Interviewer: A tyrosine on an exposed strand marks this site on our target, a bacterial GIY-YIG domain-containing protein.

The target sequence is: MYYVYLLENQDDRSWYIGYSANLKQRVERHQKGDGARTTSRKQNWELIYYEAYKDEQDAKGRERFLKSGSGRKYLKKQLAHHLSSESLTL

The starting nanobody is: QVQLVESGGGMVQPGGSLRLSCAASGFTSIIDHDSWVRRAPGKGPEWVSTISGSGGYTYYADSVKGRFTISRDNAKNTLYLQMNSLKPEDTALYYCARDVIWSDDGPTFEHWGQGTQVTVSS

Co-folded model of the target and the binder:
Amino acid sequence: MYYVYLLENQDDRSWYIGYSANLKQRVERHQKGDGARTTSRKQNWELIYYEAYKDEQDAKGRERFLKSGSGRKYLKKQLAHHLSSESLTL
Amino acid sequence: QVQLVESGGGMVQPGGSLRLSCAASGFTSIIDHDSWVRRAPGKGPEWVSTISGSGGYTYYADSVKGRFTISRDNAKNTLYLQMNSLKPEDTALYYCARDVIWSDDGPTFEHWGQGTQVTVSS
């Protein structure tokens, strides 16, 4: 299985989209600050969404979509309850 | 539908200051991060600064750190960039952008303004 995932930073609420064949291991690396250079070695990441694909090319195509602004609009709709809860806690 | 309009650009001498503004239509969500991106003549887009939706977290490119300050006024739905100690290298078309997503390839922006020109020359 190939995974496309969304991390949310619990400090600044920034979003990160990633791709992995080993989701658990990849998320653990991000939480330690060993994830990707573009995360600026931030810690305190939470996995809030993922998709699993049998075909790697389908997962990669989905990663490109979710990185786009149309993908962000999609994710805001998919996670509307989650985002509403965060607004109340801030 | 988000519309972004930059203003405040102009010509200044080296060492001068400018304050850029970005007016956005619609409400600013606390989860929406806003950014400034610039495009110098003959160069591709360069990320300048990002501010969190709450305004509590700010990030700067090394080339502008200590000279530029990003801020936002959520009541007015307006993003600002205070630019001090301007250099000729800061000459560029400056864009505000909303809805940033980070990845291994860097930040991605969906909504862009039209840009405001900043020119720093003697």

How do they meet?

Designer: The binder's CDR3 loop pairs with the strand around that tyrosine, target Y16, with CDR1 and CDR2 alongside. Numbering is sequential along each chain. Nothing here has been made or measured; structures and outcomes alike are computed.

Interviewer: The first step is I31H+T108Y. In CDR1, I31 rests against target L83; in CDR3, T108 grazes target K67. Is that a predicted improvement or regression?

Designer: An improvement, and it becomes the current lead. H31 keeps L83 and hydrogen-bonds to target E86 and the R13 backbone. Y108 lies against K67, its backbone bonding to target R72. Either mutation could be responsible.

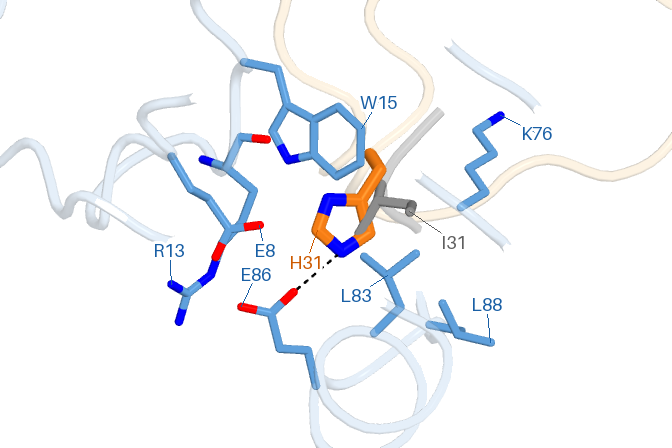
I31H near target R13, L83 and E86, with the old side chain gray, the new orange and the target blue. Throughout, dashed lines are the polar contacts of just the one model drawn; a bond that most other predictions lack is treated as absent in the text.

Interviewer: H31G+V100F removes that histidine and enlarges CDR3's V100, which brushes target R72. What is the predicted consequence?

Designer: Binding becomes much weaker, with no reliable placement of the binder. Lost histidine contacts or crowding by phenylalanine might explain it.

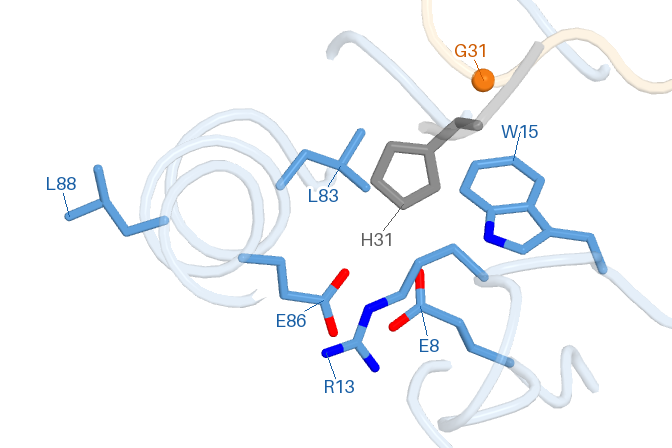
H31G near target R13, L83 and E86.

Interviewer: Y108E replaces the ring lying on target K67 with an acid. Does computed binding rise?

Designer: No, it falls. E108 still touches K67 but loses the backbone bond to target R72. An opposite charge apparently cannot replace tyrosine's fit against the lysine.

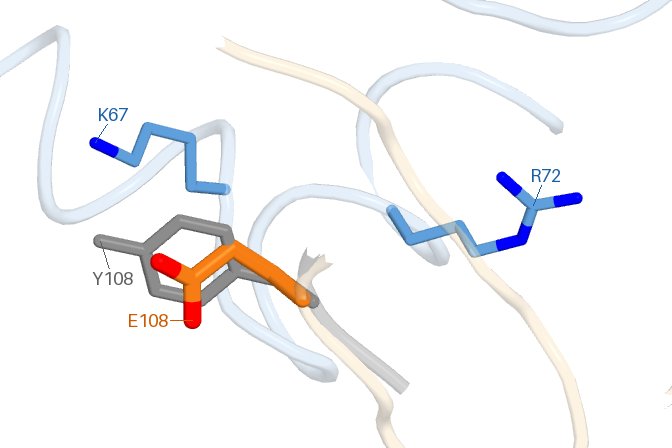
Y108E beside target K67 and R72.

Interviewer: Take S29D+D104I. CDR1's S29 skims target L88 and L90; CDR3's D104 hydrogen-bonds to target Y16 and salt-bridges R26. Is binding expected to be better?

Designer: No, worse. D29 has no lasting contact, and I104 keeps only the backbone bond to Y16. Losing the carboxylate's partners is a plausible cause, though S29D may contribute.

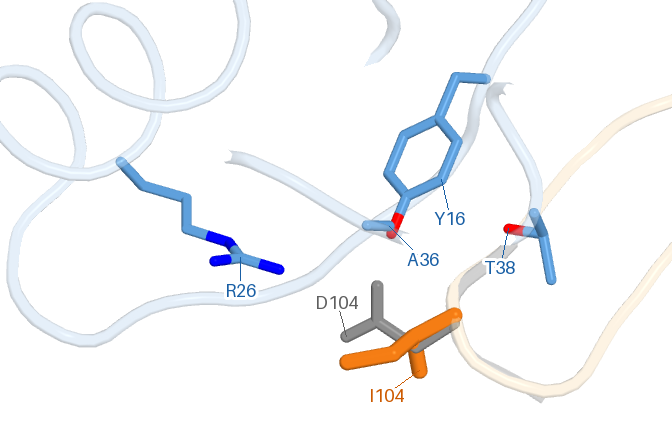
D104I beside target Y16 and R26.

Interviewer: In CDR3, D99's backbone bonds to target R72, and I101 nestles against target W15, I17 and R72. Does modelled binding survive D99G+I101E intact?

Designer: No, it weakens sharply, and no trustworthy complex emerges. Glutamate probably suits that greasy patch poorly, and glycine may loosen the loop.

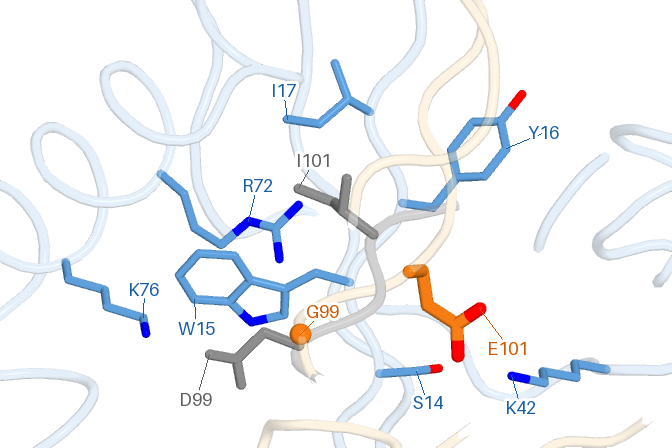
D99G+I101E laid onto the earlier pose, near target W15, I17 and R72.

Interviewer: CDR1's I30 touches target L88, while CDR3's S103 hydrogen-bonds with target I17, T38 and K67. True or false: I30N+S103I is predicted to favor binding.

Designer: False; it strongly disfavors it, leaving the docking uncertain. Isoleucine lacks serine's hydroxyl and needs more room, which may matter, but I30N cannot be excluded.

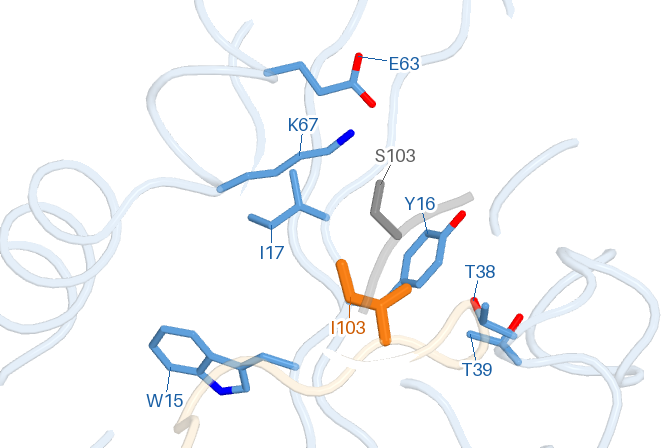
S103I laid onto the earlier pose, near target I17, T38 and K67.

Interviewer: H31N changes the histidine contacting target R13, L83 and E86. Improvement or regression?

Designer: A predicted improvement, so this is now the current lead. N31 makes no steady contact itself, but binder D99 and E110 gain salt bridges to target R72. The benefit may be indirect.

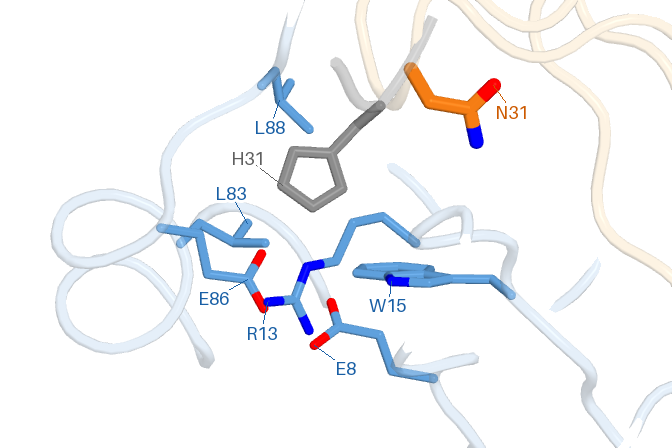
H31N near target R13, L83 and E86.

Interviewer: What does S54D do, at a CDR2 position with no regular target partner?

Designer: Predicted binding is essentially unchanged, and the current lead keeps serine. Aspartate finds no partner either, presumably remaining in solvent.

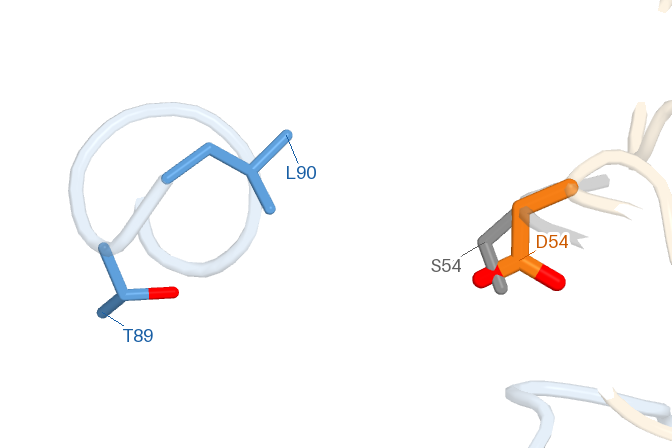
S54D with target T89 and L90.

Interviewer: V100A trims the valine that brushes target R72. Does binding rise?

Designer: No, it falls steeply in the prediction. A100 gains a backbone bond to R72, so the contacts don't explain the loss.

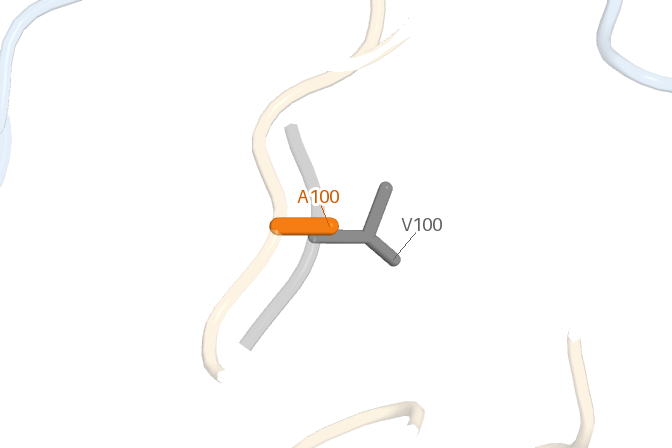
V100A, with no target residue close enough to draw.

Interviewer: D104L+G106L replaces the acid holding target Y16 and R26, and a CDR3 glycine grazing target T38. Does the modelled nanobody bind better?

Designer: No, far worse, with no dependable arrangement to inspect. Like isoleucine earlier, leucine cannot form the salt bridge, and replacing glycine may also strain the loop.

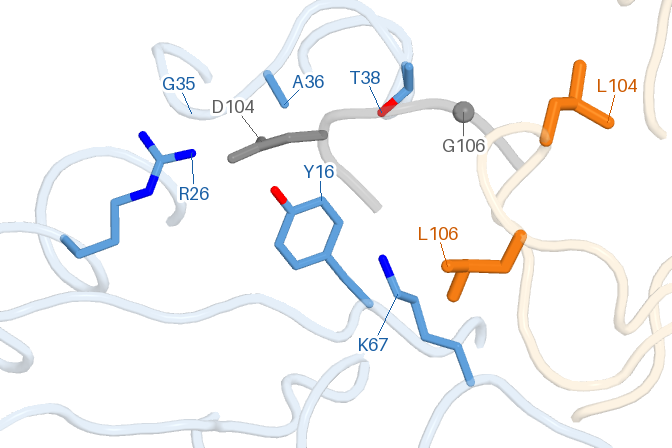
D104L+G106L laid onto the earlier pose, near target Y16, R26 and T38.

Interviewer: Binder N31 has no steady partner, while CDR3's E110 salt-bridges target R72. Does predicted binding survive N31H+E110A?

Designer: Yes, and it improves, giving a new current lead. H31 regains target L83 and E86; A110 only skims target G69 and R72. Since asparagine beat histidine earlier, the gain may come from alanine or from the combination.

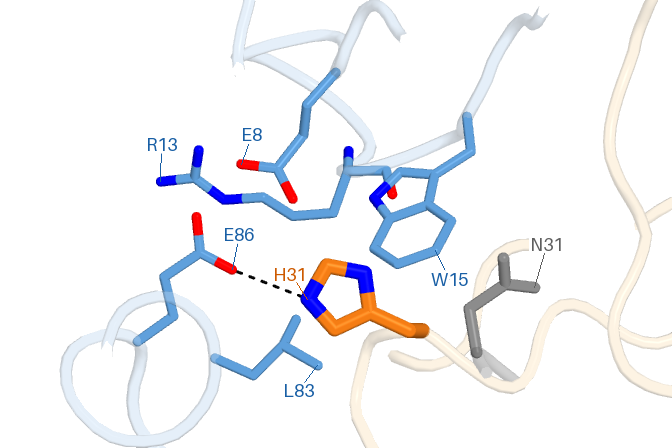
N31H near target L83 and E86.

Interviewer: Y108F removes the hydroxyl from the ring on target K67. True or false: that should favor binding.

Designer: False; computed binding weakens. F108 stays on K67, but its backbone bond to target R72 goes, as does binder S103's bond to target I17. The hydroxyl may help seat the loop indirectly.

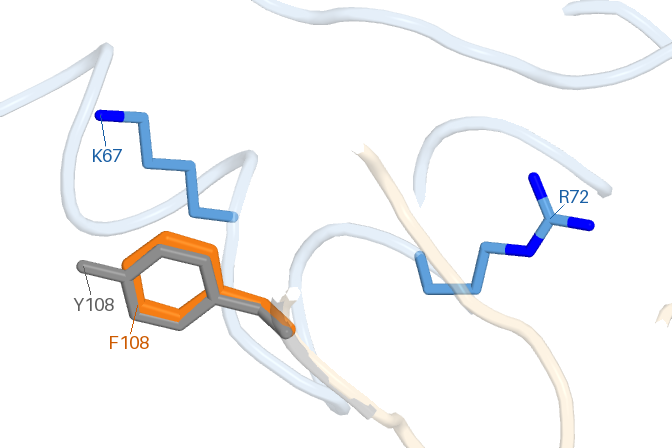
Y108F beside target K67 and R72.

Interviewer: H31I+Y108T restores the original residues where histidine meets target L83 and E86, and tyrosine meets K67 and R72. Improvement or regression?

Designer: A large predicted regression. I31 contacts target R72, K76 and L83, and T108 bonds to K67's backbone, but the E86 bond and ring packing disappear. That echoes the first step, again without separating the mutations.

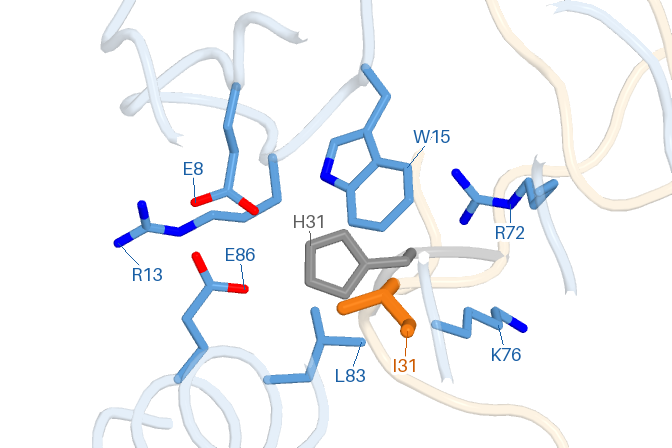
H31I near target K76, L83 and E86.

Interviewer: I101 sits against target W15, Y16, I17 and R72, while A110 skims G69 and R72. What follows from I101F+A110Y?

Designer: Modelled binding becomes much weaker. F101 reaches target L75 and Y110 spreads over K67 to G69, yet binder D99 and Y108 lose their backbone bonds to R72. The added bulk may displace the loop.

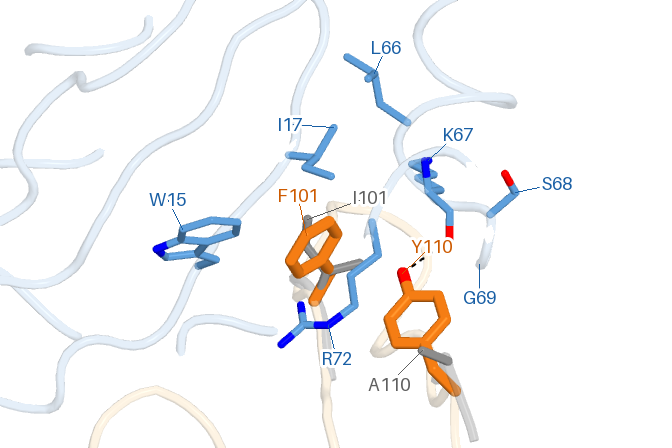
I101F+A110Y among target W15, I17, K67 and R72.

Interviewer: CDR1's H33 bonds to the backbone of target D12, R13 and S14, and G106 grazes target T38. Does predicted binding rise after H33L+G106N?

Designer: No, it drops sharply. L33 merely touches S14, and N106 has no stable contact. Leucine's side chain cannot hydrogen-bond, a likely cost, though losing glycine could also hurt.

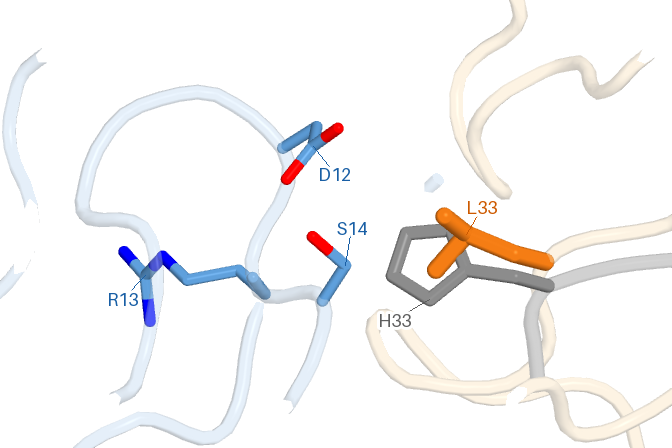
H33L beside target D12, R13 and S14.

Interviewer: V100A comes up on this current lead too, with valine still brushing target R72. Is binding better?

Designer: No, it is predicted to be about the same, and valine stays. A100 also just brushes R72. The earlier loss came with binder N31 and E110, so the effect may depend on background.

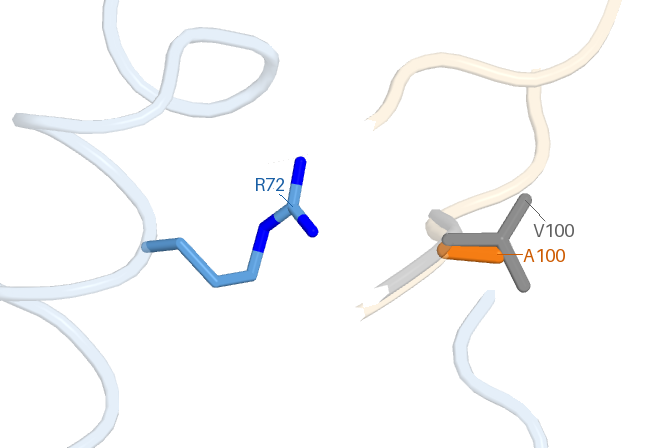
V100A beside target R72.

Interviewer: CDR2's Y57 lies on target D11 and D12, and S103 bonds with target I17, T38 and K67. Does binding survive Y57R+S103Q intact?

Designer: No, it weakens greatly in the model. R57 retains only D12. Q103 keeps the I17 bond but loses the others, while binder W102 and D104 lose contacts with target Y16. Glutamine may be too long here, although arginine could share the blame.

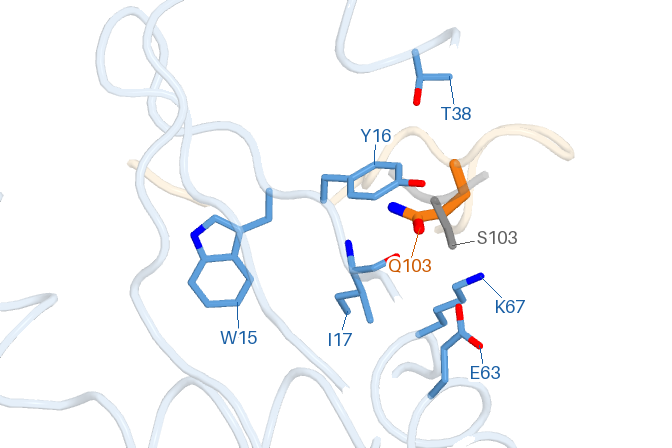
S103Q among target Y16, I17, T38 and K67.

Interviewer: H31D puts an acid where histidine meets target L83 and E86. True or false: that favors predicted binding.

Designer: False; it disfavors it. D31 holds no steady contact. Neither did the similarly sized asparagine, which fared well, so repulsion from E86 seems likelier than lost contact alone.

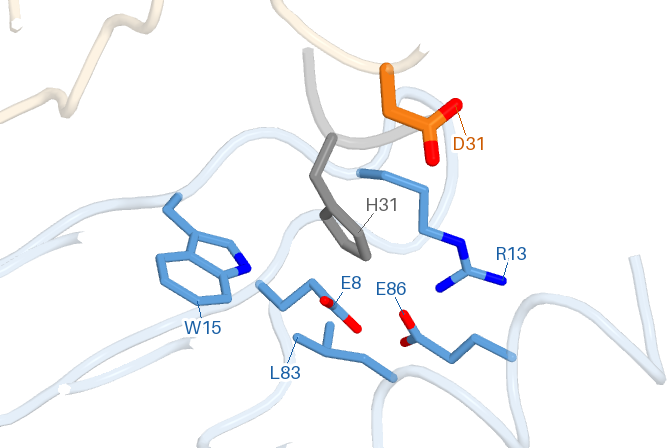
H31D near target L83 and E86.

Interviewer: CDR3's W102 pairs its backbone with target W15 and I17 and leans on Y16 and T38. Is W102Y an improvement or a regression?

Designer: Neither; it is predicted to perform on par, and tryptophan stays. Y102 preserves the pairing and touches target S14 and Y16, suggesting either ring can support that backbone arrangement.

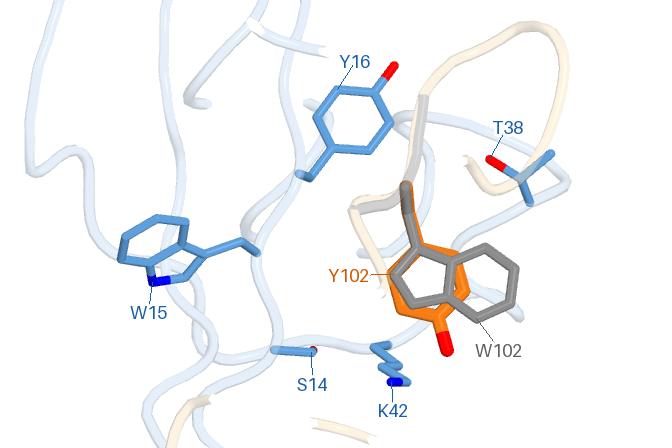
W102Y near target S14, W15 and Y16.

Interviewer: Which design comes out best overall?

Designer: The one carrying I31H+T108Y+E110A. It is predicted to bind far better than the start, with moderate confidence in the interface.

Its sequence is: QVQLVESGGGMVQPGGSLRLSCAASGFTSIHDHDSWVRRAPGKGPEWVSTISGSGGYTYYADSVKGRFTISRDNAKNTLYLQMNSLKPEDTALYYCARDVIWSDDGPYFAHWGQGTQVTVSS

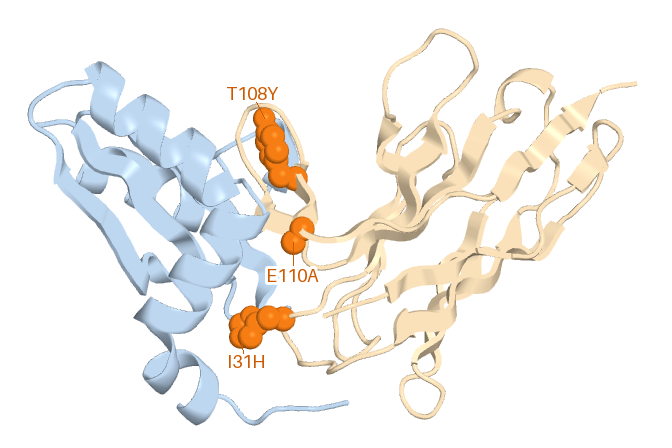
The final complex, target pale blue and binder pale orange, with side chains changed by I31H+T108Y+E110A as orange spheres.

Interviewer: What does this target want from a binder?

Designer: The predictions favor a CDR3 paired with target W15 to I17: a moderately sized hydrophobe at binder 101, tryptophan or tyrosine at 102, a small hydroxyl at 103, and an acid at 104 facing target R26. In CDR1, they favor H33 against the target backbone. Apart from 102, those preferences rest on paired mutations and remain tentative.

Single mutations support tyrosine at binder 108, against target K67, over phenylalanine or glutamate, and histidine or asparagine at 31 rather than aspartate. Position 110 can do without its salt bridge. The predictions argue against charging the hydrophobic patch, replacing hydrogen-bonding side chains with greasy ones, and crowding CDR3, even when the extra bulk adds contacts.